Student: How can a minibinder grip a long, mostly helical surface where greasy side chains alternate with glutamines and charges? The target is Shootin-1 from Perciformes, possibly just one domain: MPLPPRGPAPPPSAASSRFWRSCNAAGCTQNIFRGFYKEMSDVSDRIQTEQASQEDYDLALTVMRASGKLLELVVNQQEELQGKQRELQEAAAAMEEAVSALRRDEEQLS

The starting binder is: MSFDELAEKNIKKAQKLMEEIKEKILKNVYQSLKELDEVEEEIEEVIEAVEEDEELLERAKDIKEGVVDLKEKFRDLIDIVNENFPSPQ

Modelled complex:
Amino acid sequence: MPLPPRGPAPPPSAASSRFWRSCNAAGCTQNIFRGFYKEMSDVSDRIQTEQASQEDYDLALTVMRASGKLLELVVNQQEELQGKQRELQEAAAAMEEAVSALRRDEEQLS
Amino acid sequence: MSFDELAEKNIKKAQKLMEEIKEKILKNVYQSLKELDEVEEEIEEVIEAVEEDEELLERAKDIKEGVVDLKEKFRDLIDIVNENFPSPQ
């Protein structure tokens, strides 16, 4: 799936839109991340064969910094979702207690 | 070690670290999805048990809807990670 255009777009998933807004605020863009693994490997190969330019070193540094920020944003999103997960687990446990109470009441009537 | 050799070593180290972080993120997200599957099964049993109590039934259905929505959000996160950090080839 292609990444959405820069700025808000009509409705992709809300999680995807919120993530890219945060990435833009941290100074990264979707184009920097596309194919970054291949670009970093190609730069490393050019350094090893003495074919790298100053632009290759600048690109590698820029990509490494942007990738770190993207991973940080992903981890923060994961933690937010896990917080909601804990809330739902607690709510389900409360409903299980309500069912247990109903079963106890039914047993008393028999 | 020359500057070029140090730069290459640091680039490869960073790539490896990013792969490890990506794998840990995906492992945690898949574990959360498994746990939510278990919650969904539990709440489905609650729904059957309280079907004659309109208030409890509506609350149980709301919880199930929240679980389904949260699973989709975890799946969206997997897609974001895979789209931006493809597996090495």

Tutor: Its two helices must cover nonpolar patches without stranding polar groups. Every structure and outcome here is a computer prediction, with no assay behind it.

Student: Take binder mutations I25->D + G66->V + F85->W + P88->Y. I25 rests on target V74 and V75, and F85 on target F36, L70 and L71. G66 and P88 hardly reach the target.

Tutor: This is predicted to be very damaging, with no reliable binding arrangement. Charge against valines and a larger ring among leucines are plausible causes, though neither is isolated.

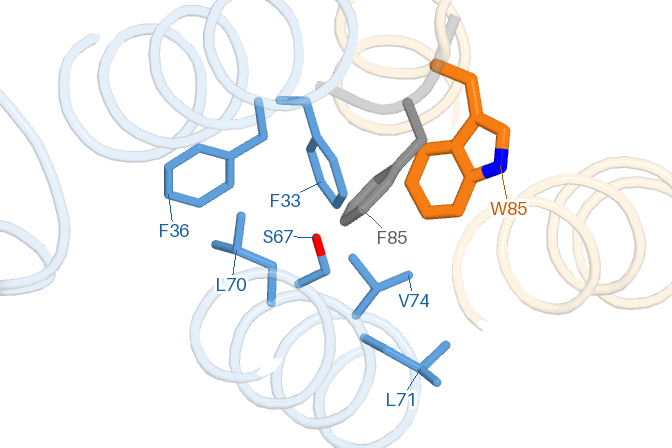
F85->W near target F36, L70 and L71, with the old side chain gray, the new one orange and target residues blue. These views use one predicted model apiece and draw its polar contacts as dashes; the description keeps to bonds found in a majority of the models.

Student: What about I43->M + V46->F? I43 grazes target M95, while V46 sits against target M95, E96 and V99.

Tutor: Predicted affinity decreases sharply, and the binder's placement becomes uncertain. Phenylalanine may be too bulky for the valine's space.

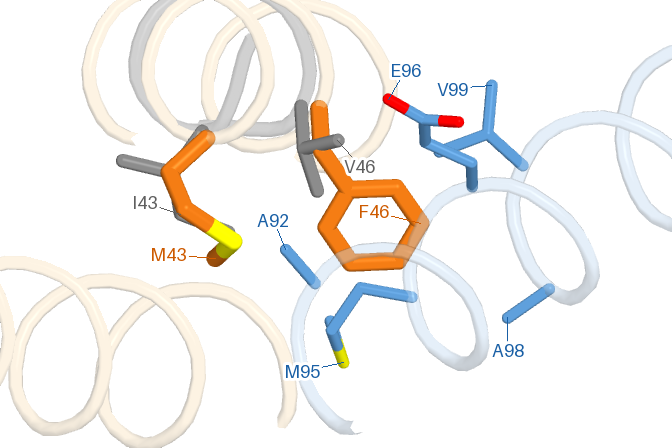
I43->M + V46->F overlaid on the parent's pose, beside target M95, E96 and V99.

Student: And L36->V + V39->I? L36 leans on target Q85, and V39 skims target L88, Q89 and A92.

Tutor: The variant is expected to be a weaker binder. V36 keeps target Q85 and I39 meets target Q89, but distant contacts with target S13, F19 and S67 disappear. Perhaps these branched residues subtly reseat the helix.

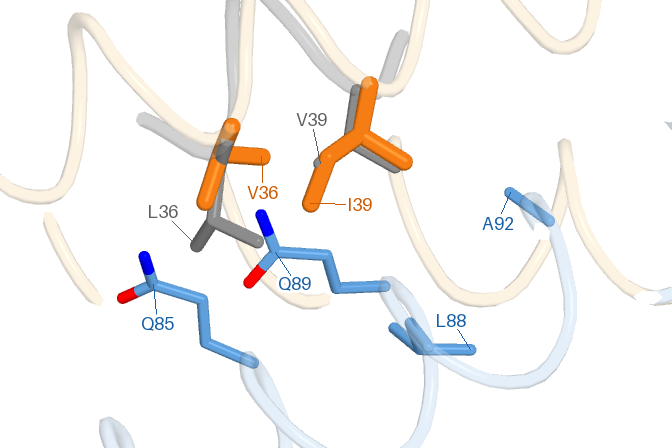
L36->V + V39->I beside target Q85, L88, Q89 and A92.

Student: Consider E8->R + L36->I. E8 lies against target I47 and Q48, and L36 against target Q85.

Tutor: That is predicted to be harmful. I36 keeps its partner and R8 forms a salt bridge with target D56, but the binder shifts, losing target M40, S13 and F19. The bridge apparently cannot repay those losses.

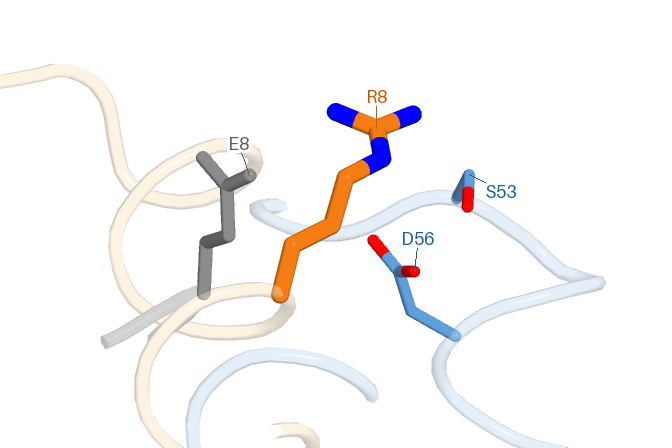
E8->R near target S53 and D56, with the old binder overlaid on the new pose.

Student: How does D4->Y + I25->Y fare? D4 hydrogen-bonds to target Y57, and I25 covers target V74 and V75.

Tutor: Predicted affinity decreases. Y25 retains the valines and bonds to target V74's backbone, while Y4 moves to target E50. Hydrogen bonds to target Y57, Q82 and S13 vanish, possibly outweighing the gain.

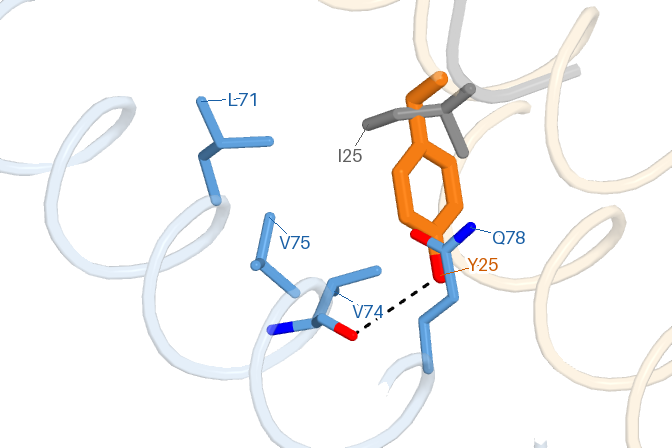
I25->Y among target L71, V74, V75 and Q78.

Student: Suppose F3->L + S32->Q + V81->L + P88->F. F3 touches target Y57, S32 hydrogen-bonds to target Q82 and Q85, and V81 and P88 make only glancing contact.

Tutor: Expect a much weaker binder, with no dependable pose. Glutamine might be too long where serine fits, but any of these mutations could contribute.

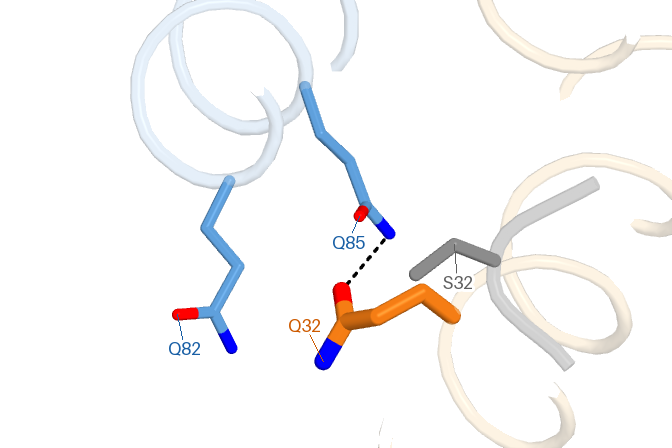
S32->Q beside target Q82 and Q85.

Student: And E35->F + V67->I? E35 hydrogen-bonds to target Q85, and V67 nestles against target L88.

Tutor: The pair is predicted to be severely harmful, leaving no credible complex. Phenylalanine cannot replace glutamate's hydrogen bond, which may explain part of that.

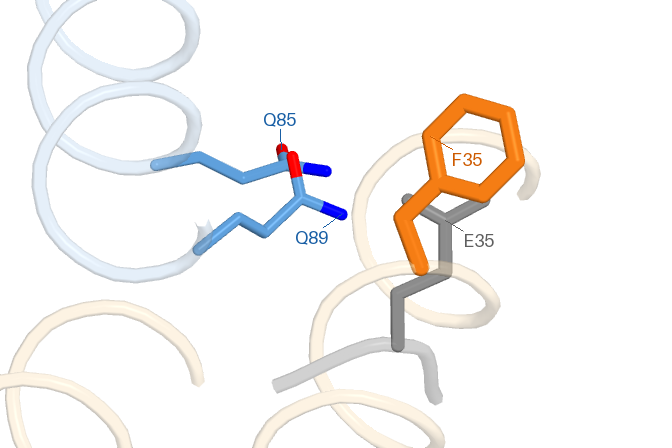
E35->F beside target Q85 and Q89.

Student: What of I80->F + N84->Y? I80 touches target S16 and F19, and N84 touches target W20, F33 and L70.

Tutor: It is predicted to be tolerated, with little change, so the parent sequence stays. F80 meets target W20 and V74, and Y84 meets target W20, Q30 and L70. The rings seem to find room, but only trade contacts.

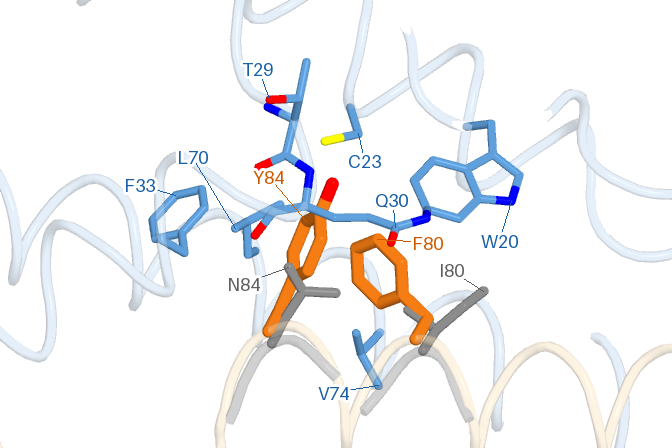
I80->F + N84->Y near target W20, Q30, F33, L70 and V74.

Student: Take I21->M + I63->E + G66->W + F74->S. I21 contacts target L71, I63 target A91 and M95, and F74 target L81 and Q82. G66 brushes target L88.

Tutor: Predicted affinity decreases steeply, and no trustworthy arrangement emerges. Glutamate and serine remove nonpolar cover, and tryptophan may crowd the interface.

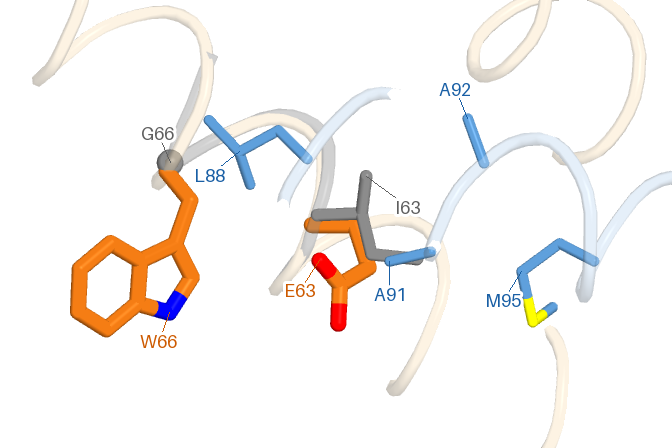
I63->E + G66->W overlaid on the parent's pose, near target L88, A91, A92 and M95.

Student: How about S32->L + D76->N? S32 hydrogen-bonds to target Q82 and Q85, and D76 to target S13.

Tutor: This is predicted to be highly damaging. L32 lies against both glutamines and bonds to target Q85 through its backbone, but N76 has no lasting partner, and binder F74 loses target Q82. Lost side-chain hydrogen bonds may matter, though the contacts hardly explain so large a drop.

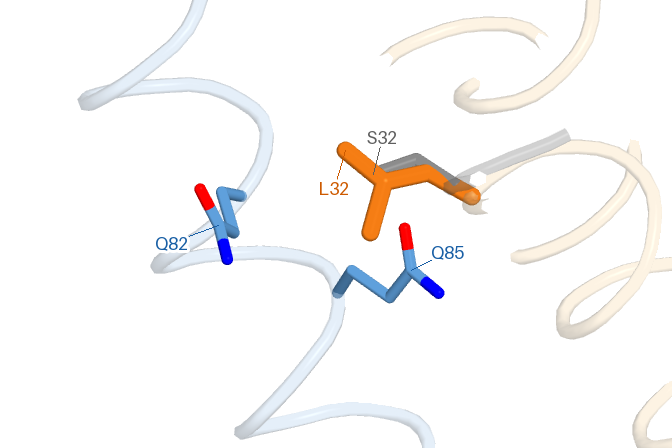
S32->L against target Q82 and Q85.

Student: And E8->R + K12->E + S32->L + L56->N? E8 touches target I47 and Q48, K12 grazes target S44 and Q48, S32 bonds to those same glutamines, and L56 covers target M95.

Tutor: The variant is expected to be a far weaker binder, without a settled position. R8 and L32 both appear in earlier setbacks, and asparagine probably suits methionine poorly, but the causes are entangled.

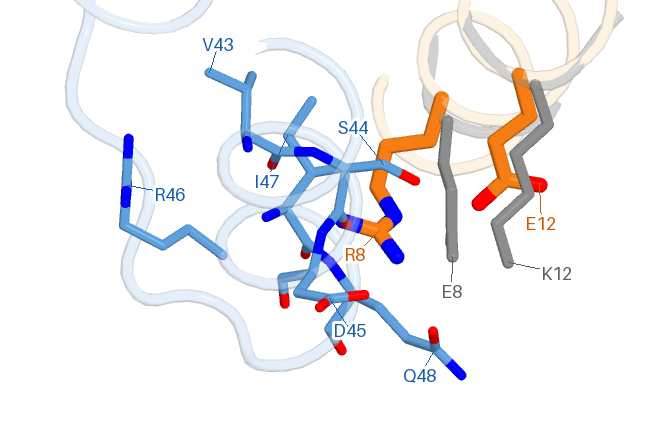
E8->R + K12->E overlaid on the parent's pose, near target S44, I47 and Q48.

Student: What about D4->S + E8->K + V29->S + R59->E? D4 bonds to target Y57, E8 touches target I47 and Q48, V29 target Q78, and R59 target M95.

Tutor: This is predicted to be advantageous and becomes the parent sequence. S4, K8 and E59 keep their predecessors' partners. Both S29 and binder I25's backbone now hydrogen-bond to target Q78, although bonds to target Q82 and S13 go. Satisfying Q78's amide may be the benefit, but no mutation earns credit alone.

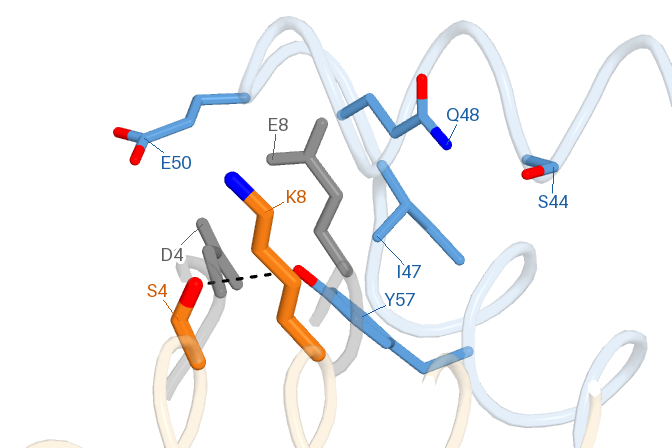
D4->S + E8->K near target I47, Q48, E50 and Y57.

Student: From there, consider F3->D + I25->L + E42->P + L70->M. F3 now skims target Q54, I25 meets target V74, V75 and Q78, and E42 faces the like charge of target E96. Binder L70 spans target L81, K84, Q85 and L88.

Tutor: Predicted affinity decreases. D3 stays marginal and L25 adds target L71, but M70 loses target Q85 and L88. Proline removes the repulsion yet probably distorts the helix, since binder E35 and A49 lose target Q89 and V99, respectively.

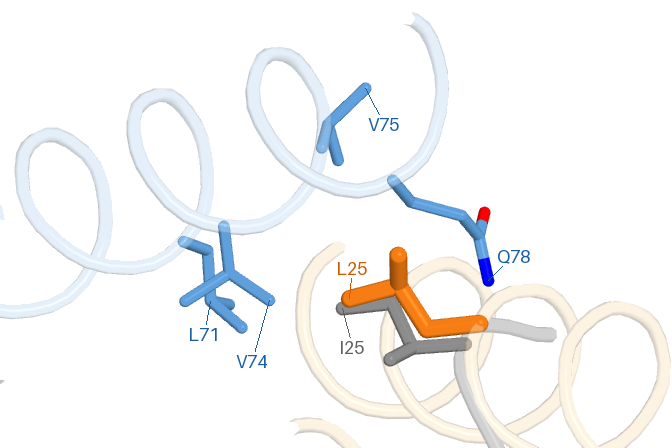
I25->L among target L71, V74, V75 and Q78.

Student: And Q15->R + V67->I + L70->S + L77->M? Q15 touches target M64, V67 target L88, L70 the target's L81 to L88 stretch, and L77 target V74, Q77 and Q78.

Tutor: It is predicted to be harmful. I67 and M77 keep the same partners and R15 switches to target M40, but S70 scarcely reaches anything. As with M70, reduced coverage there is a likely cost.

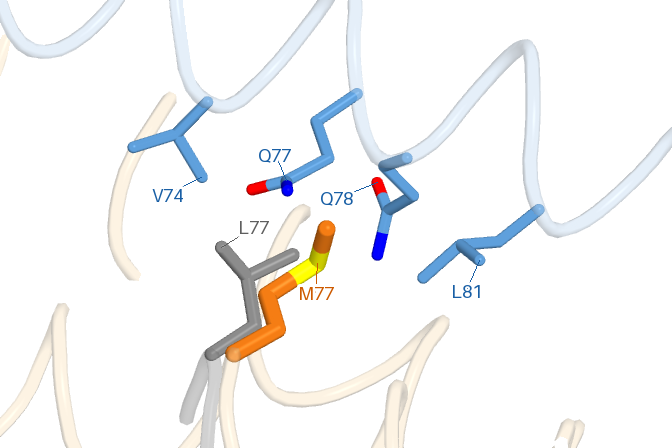
L77->M beside target V74, Q77, Q78 and L81.

Student: What happens with Q15->Y + E42->K? Q15 rests on target M64, and E42 sits near target E96.

Tutor: The pair is predicted to be helpful, and both enter the parent sequence. Y15 spreads across target Y37, M40, S41 and M64, while K42 settles against target E96. A broad ring suits methionines and an aromatic neighbor, and lysine removes the repulsion while favoring a helix. Either or both may be responsible.

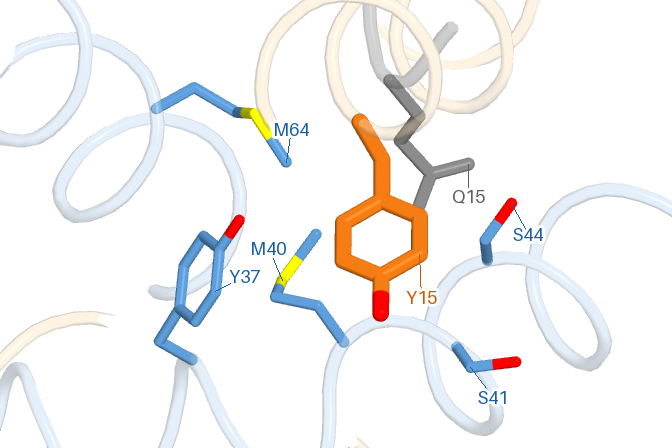
Q15->Y among target Y37, M40, S41 and M64.

Student: How does N28->E + S32->E + A49->I + D76->L fare? N28 grazes target Q78 and Q82, S32 bonds to target Q85, A49 touches target V99, and D76 again bonds to target S13.

Tutor: It is expected to be a weaker binder than its parent. Both glutamates hydrogen-bond to target Q82, and I49 adds target R103. However, L76 has no stable contact, the bond from position 32 to target Q85 goes, and binder K42 leaves target E96. Those losses presumably dominate.

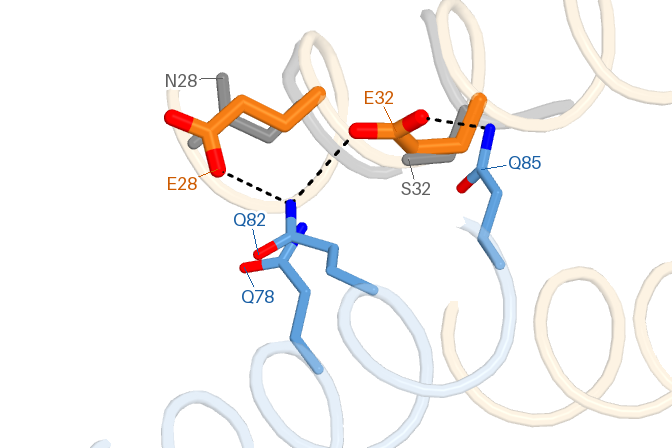
N28->E + S32->E near target Q78, Q82 and Q85.

Student: Which design comes out best?

Tutor: The one carrying D4->S + E8->K + Q15->Y + V29->S + E42->K + R59->E. It is expected to be a far stronger binder than the start, with a confidently modelled interface: MSFSELAKKNIKKAYKLMEEIKEKILKNSYQSLKELDEVEEKIEEVIEAVEEDEELLEEAKDIKEGVVDLKEKFRDLIDIVNENFPSPQ

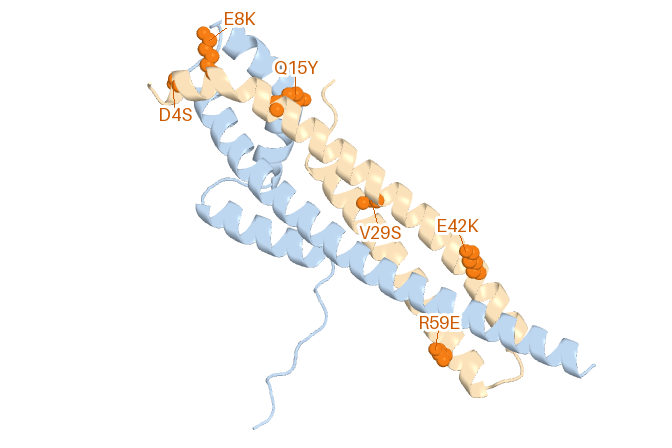
The final complex, with the target pale blue, the binder pale orange and side chains that differ from the start as orange spheres.

Student: So what does this target want?

Tutor: The predictions favor a long nonpolar seam: binder I21, I25 and F85 over target L70, L71, V74 and V75; binder V67, L70 and F74 along target L81 to L88; and binder V46, L56 and I63 around target M95. They favor tyrosine at binder position 15, by target Y37, M40 and M64, and lysines at 8 and 42, near target E50 and E96.

Polar partners suit the rest: binder S29, S32 and E35 for target Q78, Q85 and Q89, and binder D76 for target S13. Binder positions 80 and 84 accept rings without predicted gain. Although the mutations come in groups, the predictions argue against charge or small polar residues replacing the seam's large nonpolar ones, extra bulk at binder 32, 46 or 66, and proline within a helix.